# Antibody Fv mutants against an Endozoicomonas nucleotidyltransferase domain-containing protein

Target sequence: MFGPPEATLQQIIACLSAFTEISQAAIFGSRAIGTYRAGSDVDIVIWLTTDNPHTVARIAAALDELPTAYLFDLVDYGTITHEPLKAHIDDKAKPLILER

Starting Fv sequence: VH: QVQLTESGPGLVAPSQSLSITCTVSGFKLEYYGIHWVRQPPGKGLEWLVVITSRGYASYNSALKSRLSISKDNSKSQVFLKMNSLQTDDTAMYYCARILKEDYWGQGTTLTVSS VL: DIELTQSPATLSVTPGDSVSLSCRASQSDDPIHHWYQQKSHESPRLLIKYIKELQSGIPSRFSGSGSGTDFTLSINSVETEDFGMYFCQQNYNGQYTFGGGTKLEIK

The target was a nucleotidyltransferase domain-containing protein from an unclassified Endozoicomonas, possibly a single domain of it. The site centred on the helical stretch from target H54 to E65 and the following loop, L66 to T68. It was flanked by target A14, A18 and F19 on one side, and by target D41 and the L71 to L74 strand on the other.

All structures and binding changes were computed from modelled interfaces, and none was measured. Residues are numbered sequentially along each chain, and those of the Fv are marked heavy or light. Each mutant was built on and compared with the baseline, the best design up to that point.

## 1. Light Y96F

Predicted binding was stronger with light Y96F, which became the baseline. In CDR-L3, the tyrosine had both packed against target E65 and hydrogen-bonded to it, whereas phenylalanine kept only the packing. The hydroxyl may have been dispensable because E65 had other polar partners, including light N91, although the contacts did not show why removing it helped.

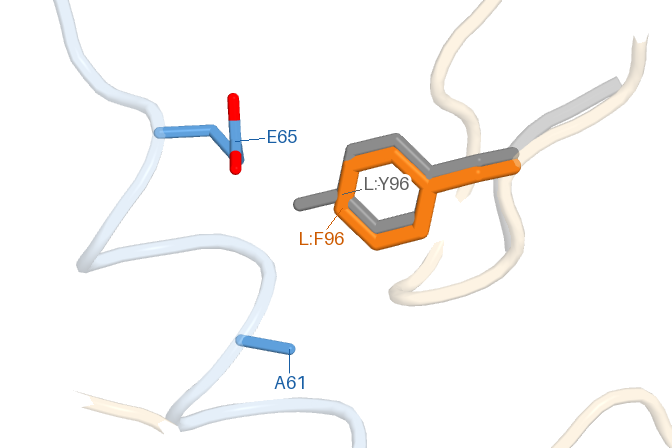
Light Y96F beside target A61 and E65, with the old side chain in gray, the new one in orange and target residues in blue. The close-ups each come from a single predicted structure, whose polar contacts are dashed; only those that persist from model to model count as bonds in the text.

## 2. Heavy Y56F

Heavy Y56F was expected to be a much weaker binder and was discarded. The CDR-H2 tyrosine had lain against target V56, A57 and A60 and hydrogen-bonded to the backbone of target L74. The mutant could not be placed reliably on the target. Since only the hydroxyl was removed, its backbone bond probably helped anchor the loop.

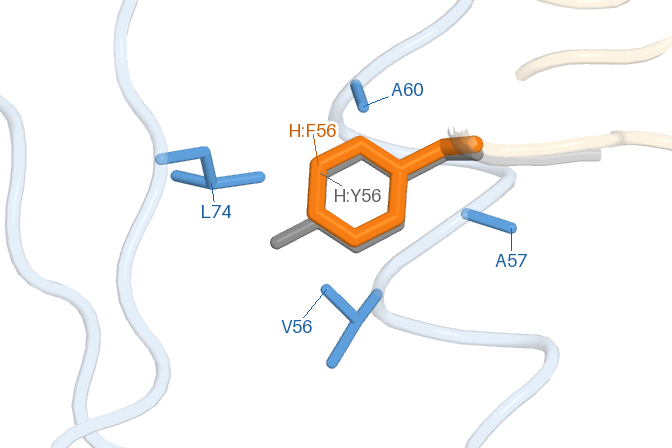
Heavy Y56F with target V56, A57, A60 and L74.

## 3. Light G94Q

Light G94Q greatly weakened predicted binding, leaving the baseline in place. The CDR-L3 glycine had just grazed target F19, R58, A61 and A62, and no dependable binding arrangement emerged with glutamine. A long side chain probably had no room so near the helix.

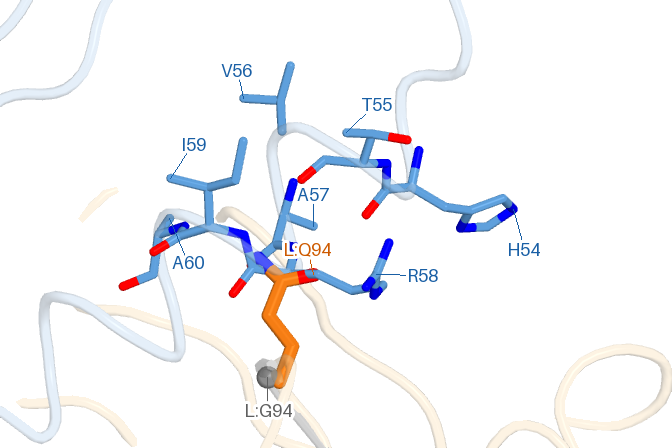
Light G94Q overlaid on the baseline pose, with target residues H54 to A60.

## 4. Light G94S

With light G94S, predicted binding was also much weaker, and glycine was retained. Serine is small, yet the model again found no convincing complex. The gap beside target A61 and A62 may have excluded even a short side chain, or the loop may have needed a backbone conformation that favors glycine.

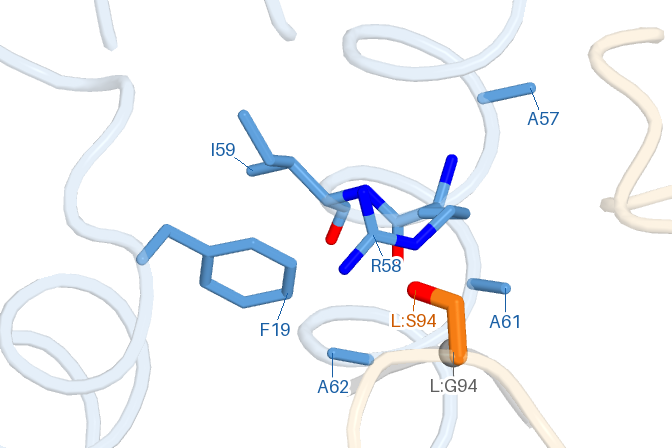
Light G94S overlaid on the baseline pose, with target F19, A57, R58, I59, A61 and A62.

## 5. Heavy L99P

Heavy L99P was expected to be a stronger binder and was carried forward with light Y96F. Leucine in CDR-H3 had packed against target D64 and E65, while proline rested against E65 alone. The adjacent heavy K100 gained a hydrogen bond to the D64 backbone. Proline restricts backbone rotation and may have held the loop in a shape that positioned the lysine better.

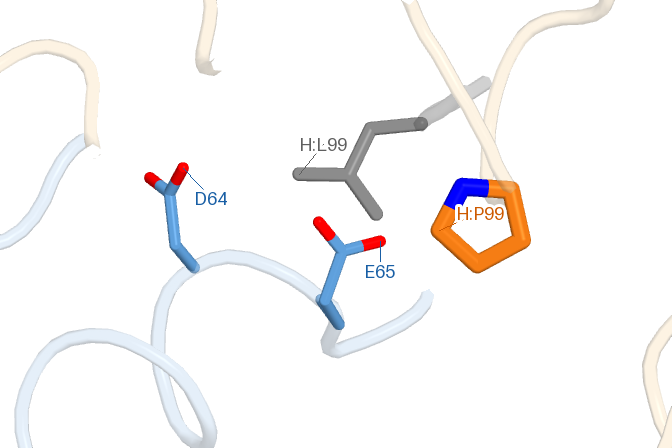
Heavy L99P with target D64 and E65.

## 6. Heavy I98F

Predicted binding was essentially unchanged by heavy I98F, which was not adopted. Isoleucine and phenylalanine each made only marginal contact with target E65, so the aromatic ring apparently found no useful new surface from this CDR-H3 position.

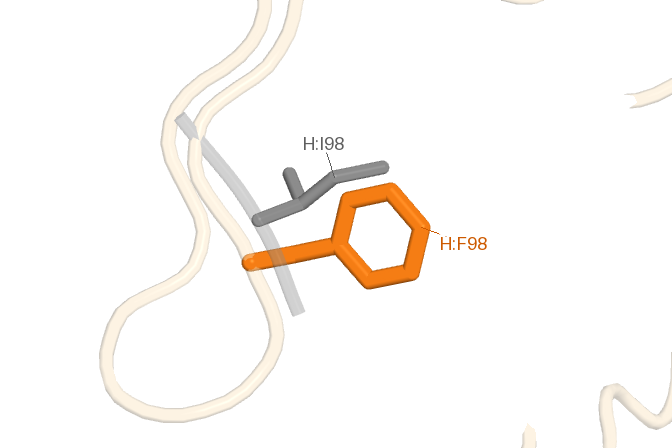
Heavy I98F, with no target residue near enough to be drawn.

## 7. Heavy I98V

Heavy I98V strengthened predicted binding and joined light Y96F + heavy L99P in the baseline. Isoleucine had only brushed target E65, and the smaller valine had no consistent contact with the target. The contacts therefore did not explain the gain, which may have arisen indirectly through the packing of CDR-H3.

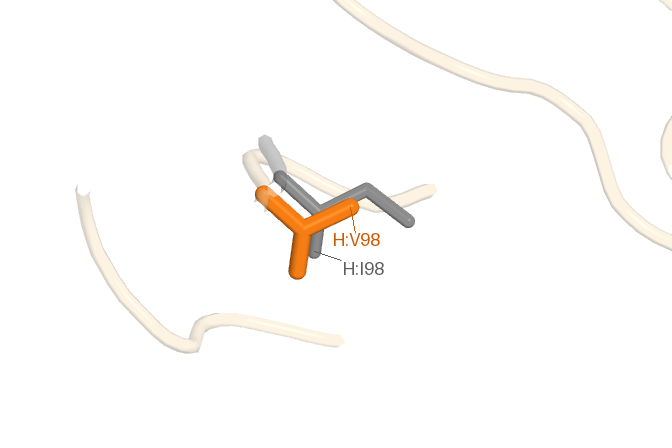
Heavy I98V, with no target residue within the close-up.

## 8. Heavy S53L

A much weaker binder was expected from heavy S53L, and it was set aside. The CDR-H2 serine had hydrogen-bonded to target D64, whereas leucine packed against D64 and L71. Heavy Y31 and heavy R54 both lost their packing on target L71. Heavy R54 gained a bond to the target F72 backbone and light F96 reached target A61, but these evidently did not compensate. The larger side chain probably disturbed its neighbors while removing a good partner for the carboxylate.

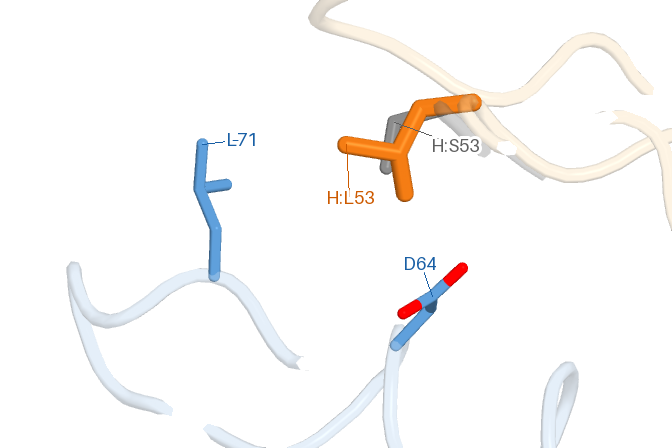
Heavy S53L with target D64 and L71.

## 9. Heavy R54Y

Predicted binding was far weaker for heavy R54Y, so arginine stayed. This CDR-H2 residue had formed salt bridges with target D41 and D73 and leaned on target L71. The tyrosine mutant yielded no trustworthy pose, suggesting that a neutral ring could not replace the positive charge at this acidic patch.

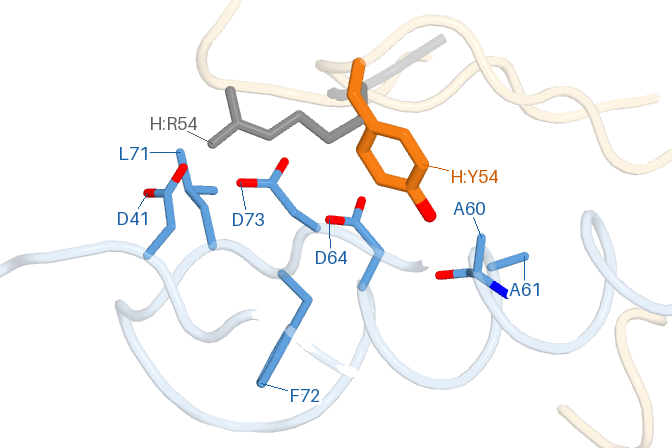
Heavy R54Y overlaid on the baseline pose, with target D41, A60, A61, D64, L71, F72 and D73.

## 10. Heavy G33H

Heavy G33H was expected to bind much more weakly and was dropped. The CDR-H1 glycine had made glancing contact with target D64, and with histidine the position of the Fv was uncertain. The ring probably obstructed the close approach of the helix.

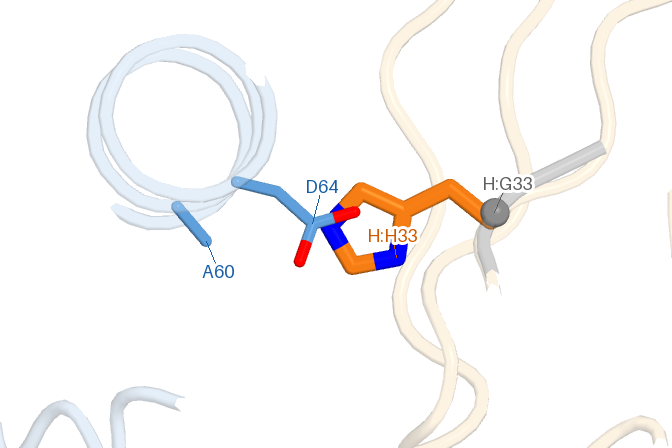
Heavy G33H overlaid on the baseline pose, with target A60 and D64.

## 11. Light G94L

Light G94L sharply weakened predicted binding and was not kept. Glycine's faint contacts with target F19, R58, A61 and A62 again gave way to an unresolved complex. Leucine could in principle suit such a largely nonpolar surface, but it fared like glutamine and serine, pointing to space or backbone geometry as the constraint.

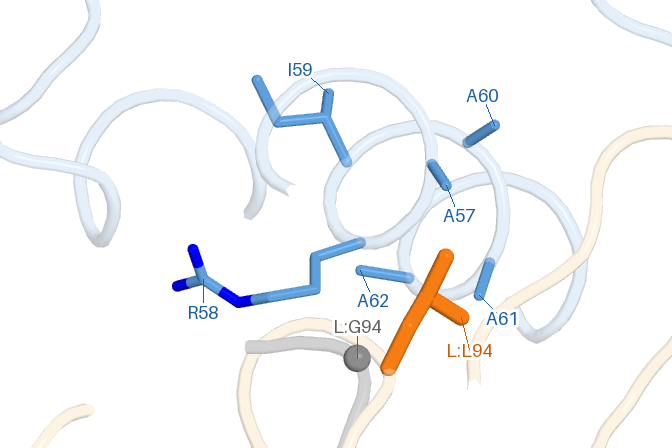
Light G94L overlaid on the baseline pose, with target residues A57 to A62.

## 12. Heavy Y31K

Heavy Y31K was expected to bind about as well as the baseline, which remained unchanged. The CDR-H1 tyrosine had packed against target L71, which lysine scarcely reached, while heavy T52 gained packing on target A60. The aromatic contact appeared either to contribute little or to be readily offset.

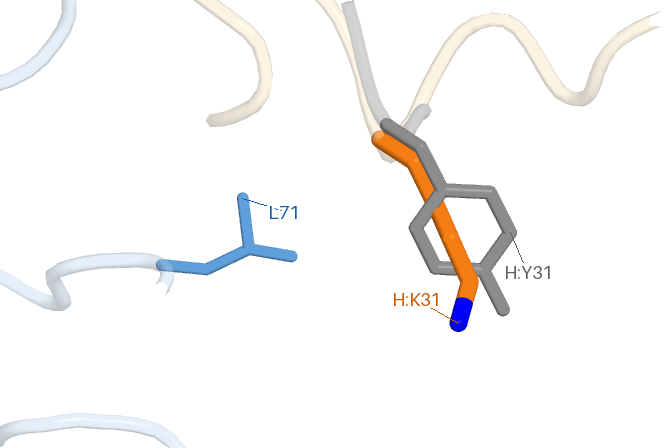
Heavy Y31K with target L71.

## 13. Heavy S53K

For heavy S53K, predicted binding was much weaker, and serine was retained. Lysine gave up the hydrogen bond to target D64 for a salt bridge with D41, a bond to the F72 backbone and packing on D73. Heavy T52 moved from target A61 and D64 to target A57, heavy Y31 left target L71, and heavy A57 and heavy Y59 met target H54. As with leucine, a larger residue seemed to disrupt the fit around D64, despite the new contacts.

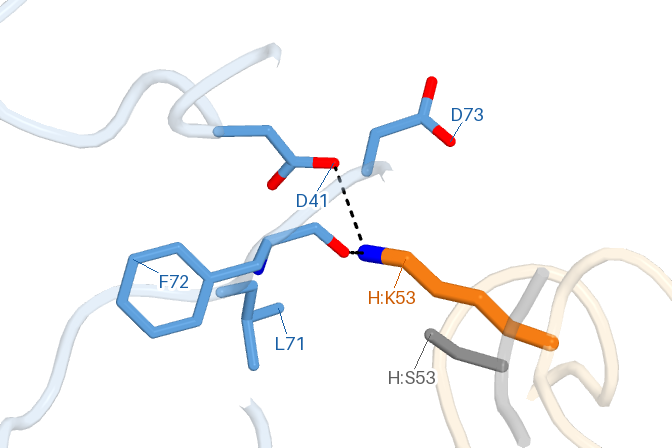
Heavy S53K with target D41, L71, F72 and D73, the baseline binder being overlaid on the mutant pose.

## 14. Heavy V50N

Heavy V50N was expected to be a far weaker binder and went no further. Both valine and asparagine only skimmed target A61, and light F96 gained packing there. However, heavy T52 lost its packing on A61, heavy S53 its bond to target D64, and light N93 its bond to the target A18 backbone. Valine may have supported CDR-H2 in a way that a polar amide could not.

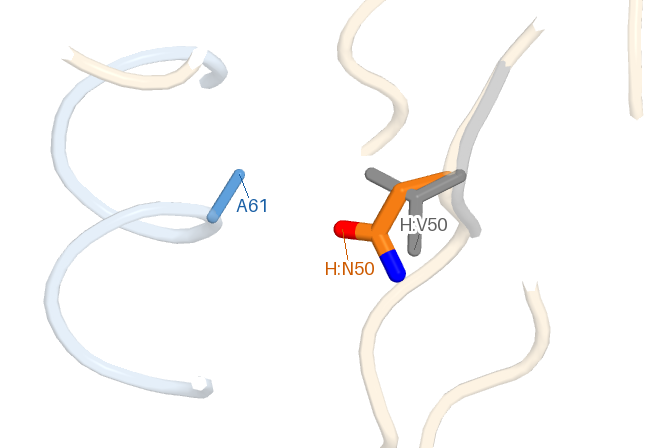
Heavy V50N with target A61.

## 15. Heavy R54E

Predicted binding fell steeply with heavy R54E, which was discarded. The salt bridges to target D41 and D73 disappeared, as did the packing on target L71. Glutamate hydrogen-bonded to the target L74 backbone and packed against D73, but this brought like charges together. Taken with the tyrosine mutant, the result suggested a need for positive charge here.

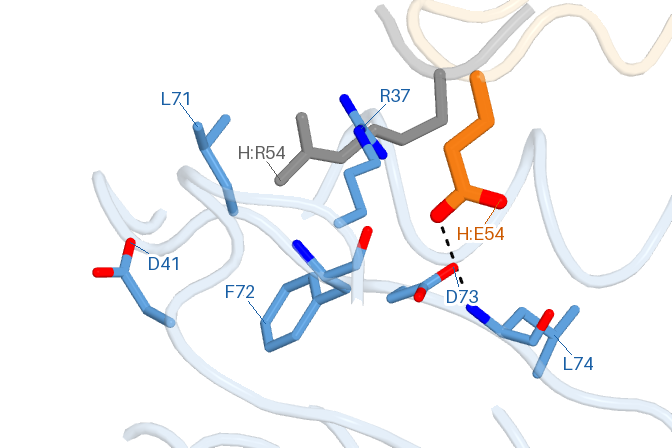
Heavy R54E with target R37, D41, L71, F72, D73 and L74.

## 16. Light D30Y

Light D30Y made no appreciable difference to predicted binding and was not carried forward. The CDR-L1 aspartate had hardly reached target A14. Tyrosine packed against target A14, C15 and L66, and light F96 gained contact with target A61. The contacts did not reveal why this added packing brought no benefit.

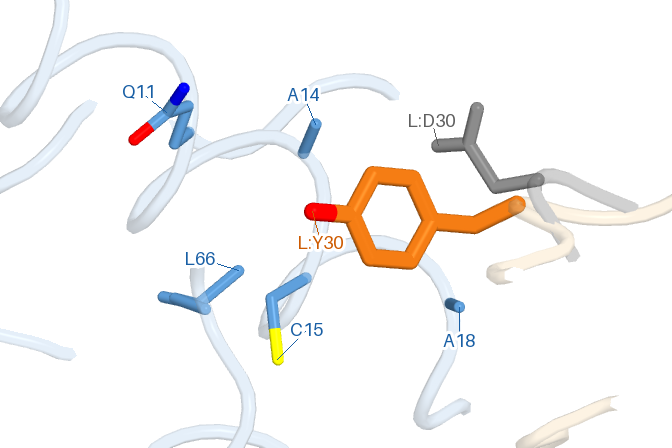
Light D30Y with target Q11, A14, C15, A18 and L66.

## 17. Light Y50H

A much weaker binder was predicted for light Y50H, so tyrosine remained in CDR-L2. Histidine preserved the packing on target P67 but lost the hydrogen bond to the target E65 backbone, and light N93 also lost its bond to the target A18 backbone. The shorter side chain probably could not span the distance covered by the tyrosine hydroxyl.

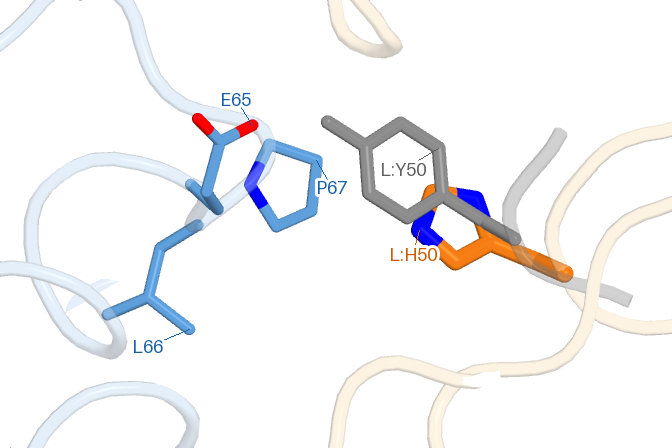
Light Y50H with target E65, L66 and P67.

## 18. Heavy K100S

Heavy K100S made predicted binding much weaker and was not adopted. The CDR-H3 lysine had hydrogen-bonded to the backbone of target D64, L66 and T68 and packed against E65. Serine made no persistent target contact, although light F96 gained packing on target A61. The lysine's length and charged amine probably suited the backbone carbonyls exposed where the helix ends.

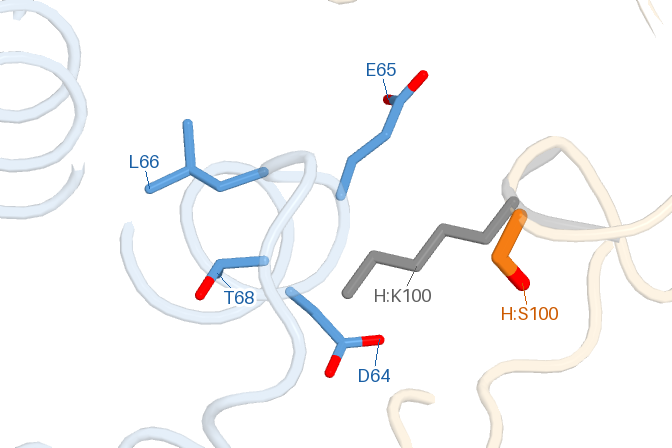
Heavy K100S with target D64, E65, L66 and T68.

## Final design

The best design combined light Y96F + heavy L99P + heavy I98V. It was expected to be a much stronger binder than the starting Fv, and its interface was modelled with moderate confidence.

Final Fv sequence: VH: QVQLTESGPGLVAPSQSLSITCTVSGFKLEYYGIHWVRQPPGKGLEWLVVITSRGYASYNSALKSRLSISKDNSKSQVFLKMNSLQTDDTAMYYCARVPKEDYWGQGTTLTVSS VL: DIELTQSPATLSVTPGDSVSLSCRASQSDDPIHHWYQQKSHESPRLLIKYIKELQSGIPSRFSGSGSGTDFTLSINSVETEDFGMYFCQQNYNGQFTFGGGTKLEIK

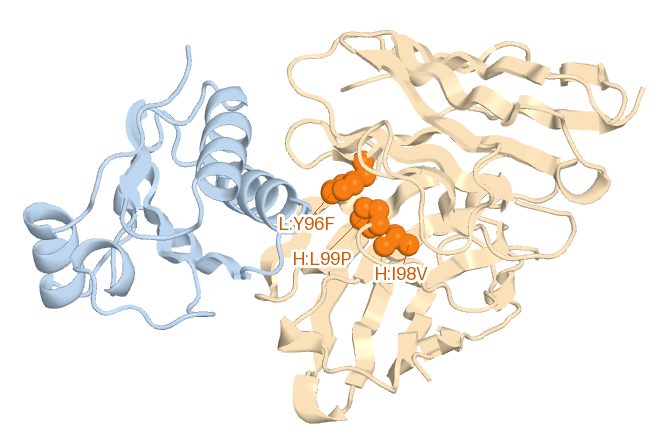
The whole final complex, with the target in pale blue, the binder in pale orange and side chains that differ from the start as orange spheres.

## What the predictions favored at this site

The predictions favored a precisely fitted CDR-H2, with a positive arginine at heavy 54 facing target D41 and D73, and a small serine at heavy 53 bonding to target D64. They also favored side chains able to reach the target backbone: heavy Y56 at target L74, light Y50 at target E65, and heavy K100 at target D64, L66 and T68. Light N93 contacted target A18, F19 and R58, but was never varied.

Around target E65, the preferred arrangement combined hydrogen bonds from light H34 and light N91 with nonpolar packing from light I32, light F96 and heavy P99. Valine was favored at heavy 98, just behind the contact surface. Heavy 31 and light 30 each tolerated a very different residue without a predicted gain.

The changes to avoid were the addition of side chains at light G94 or heavy G33, bulk at heavy 53, a polar replacement for heavy V50, loss of positive charge at heavy 54, and loss of the backbone hydrogen bonds made by heavy Y56, light Y50 and heavy K100.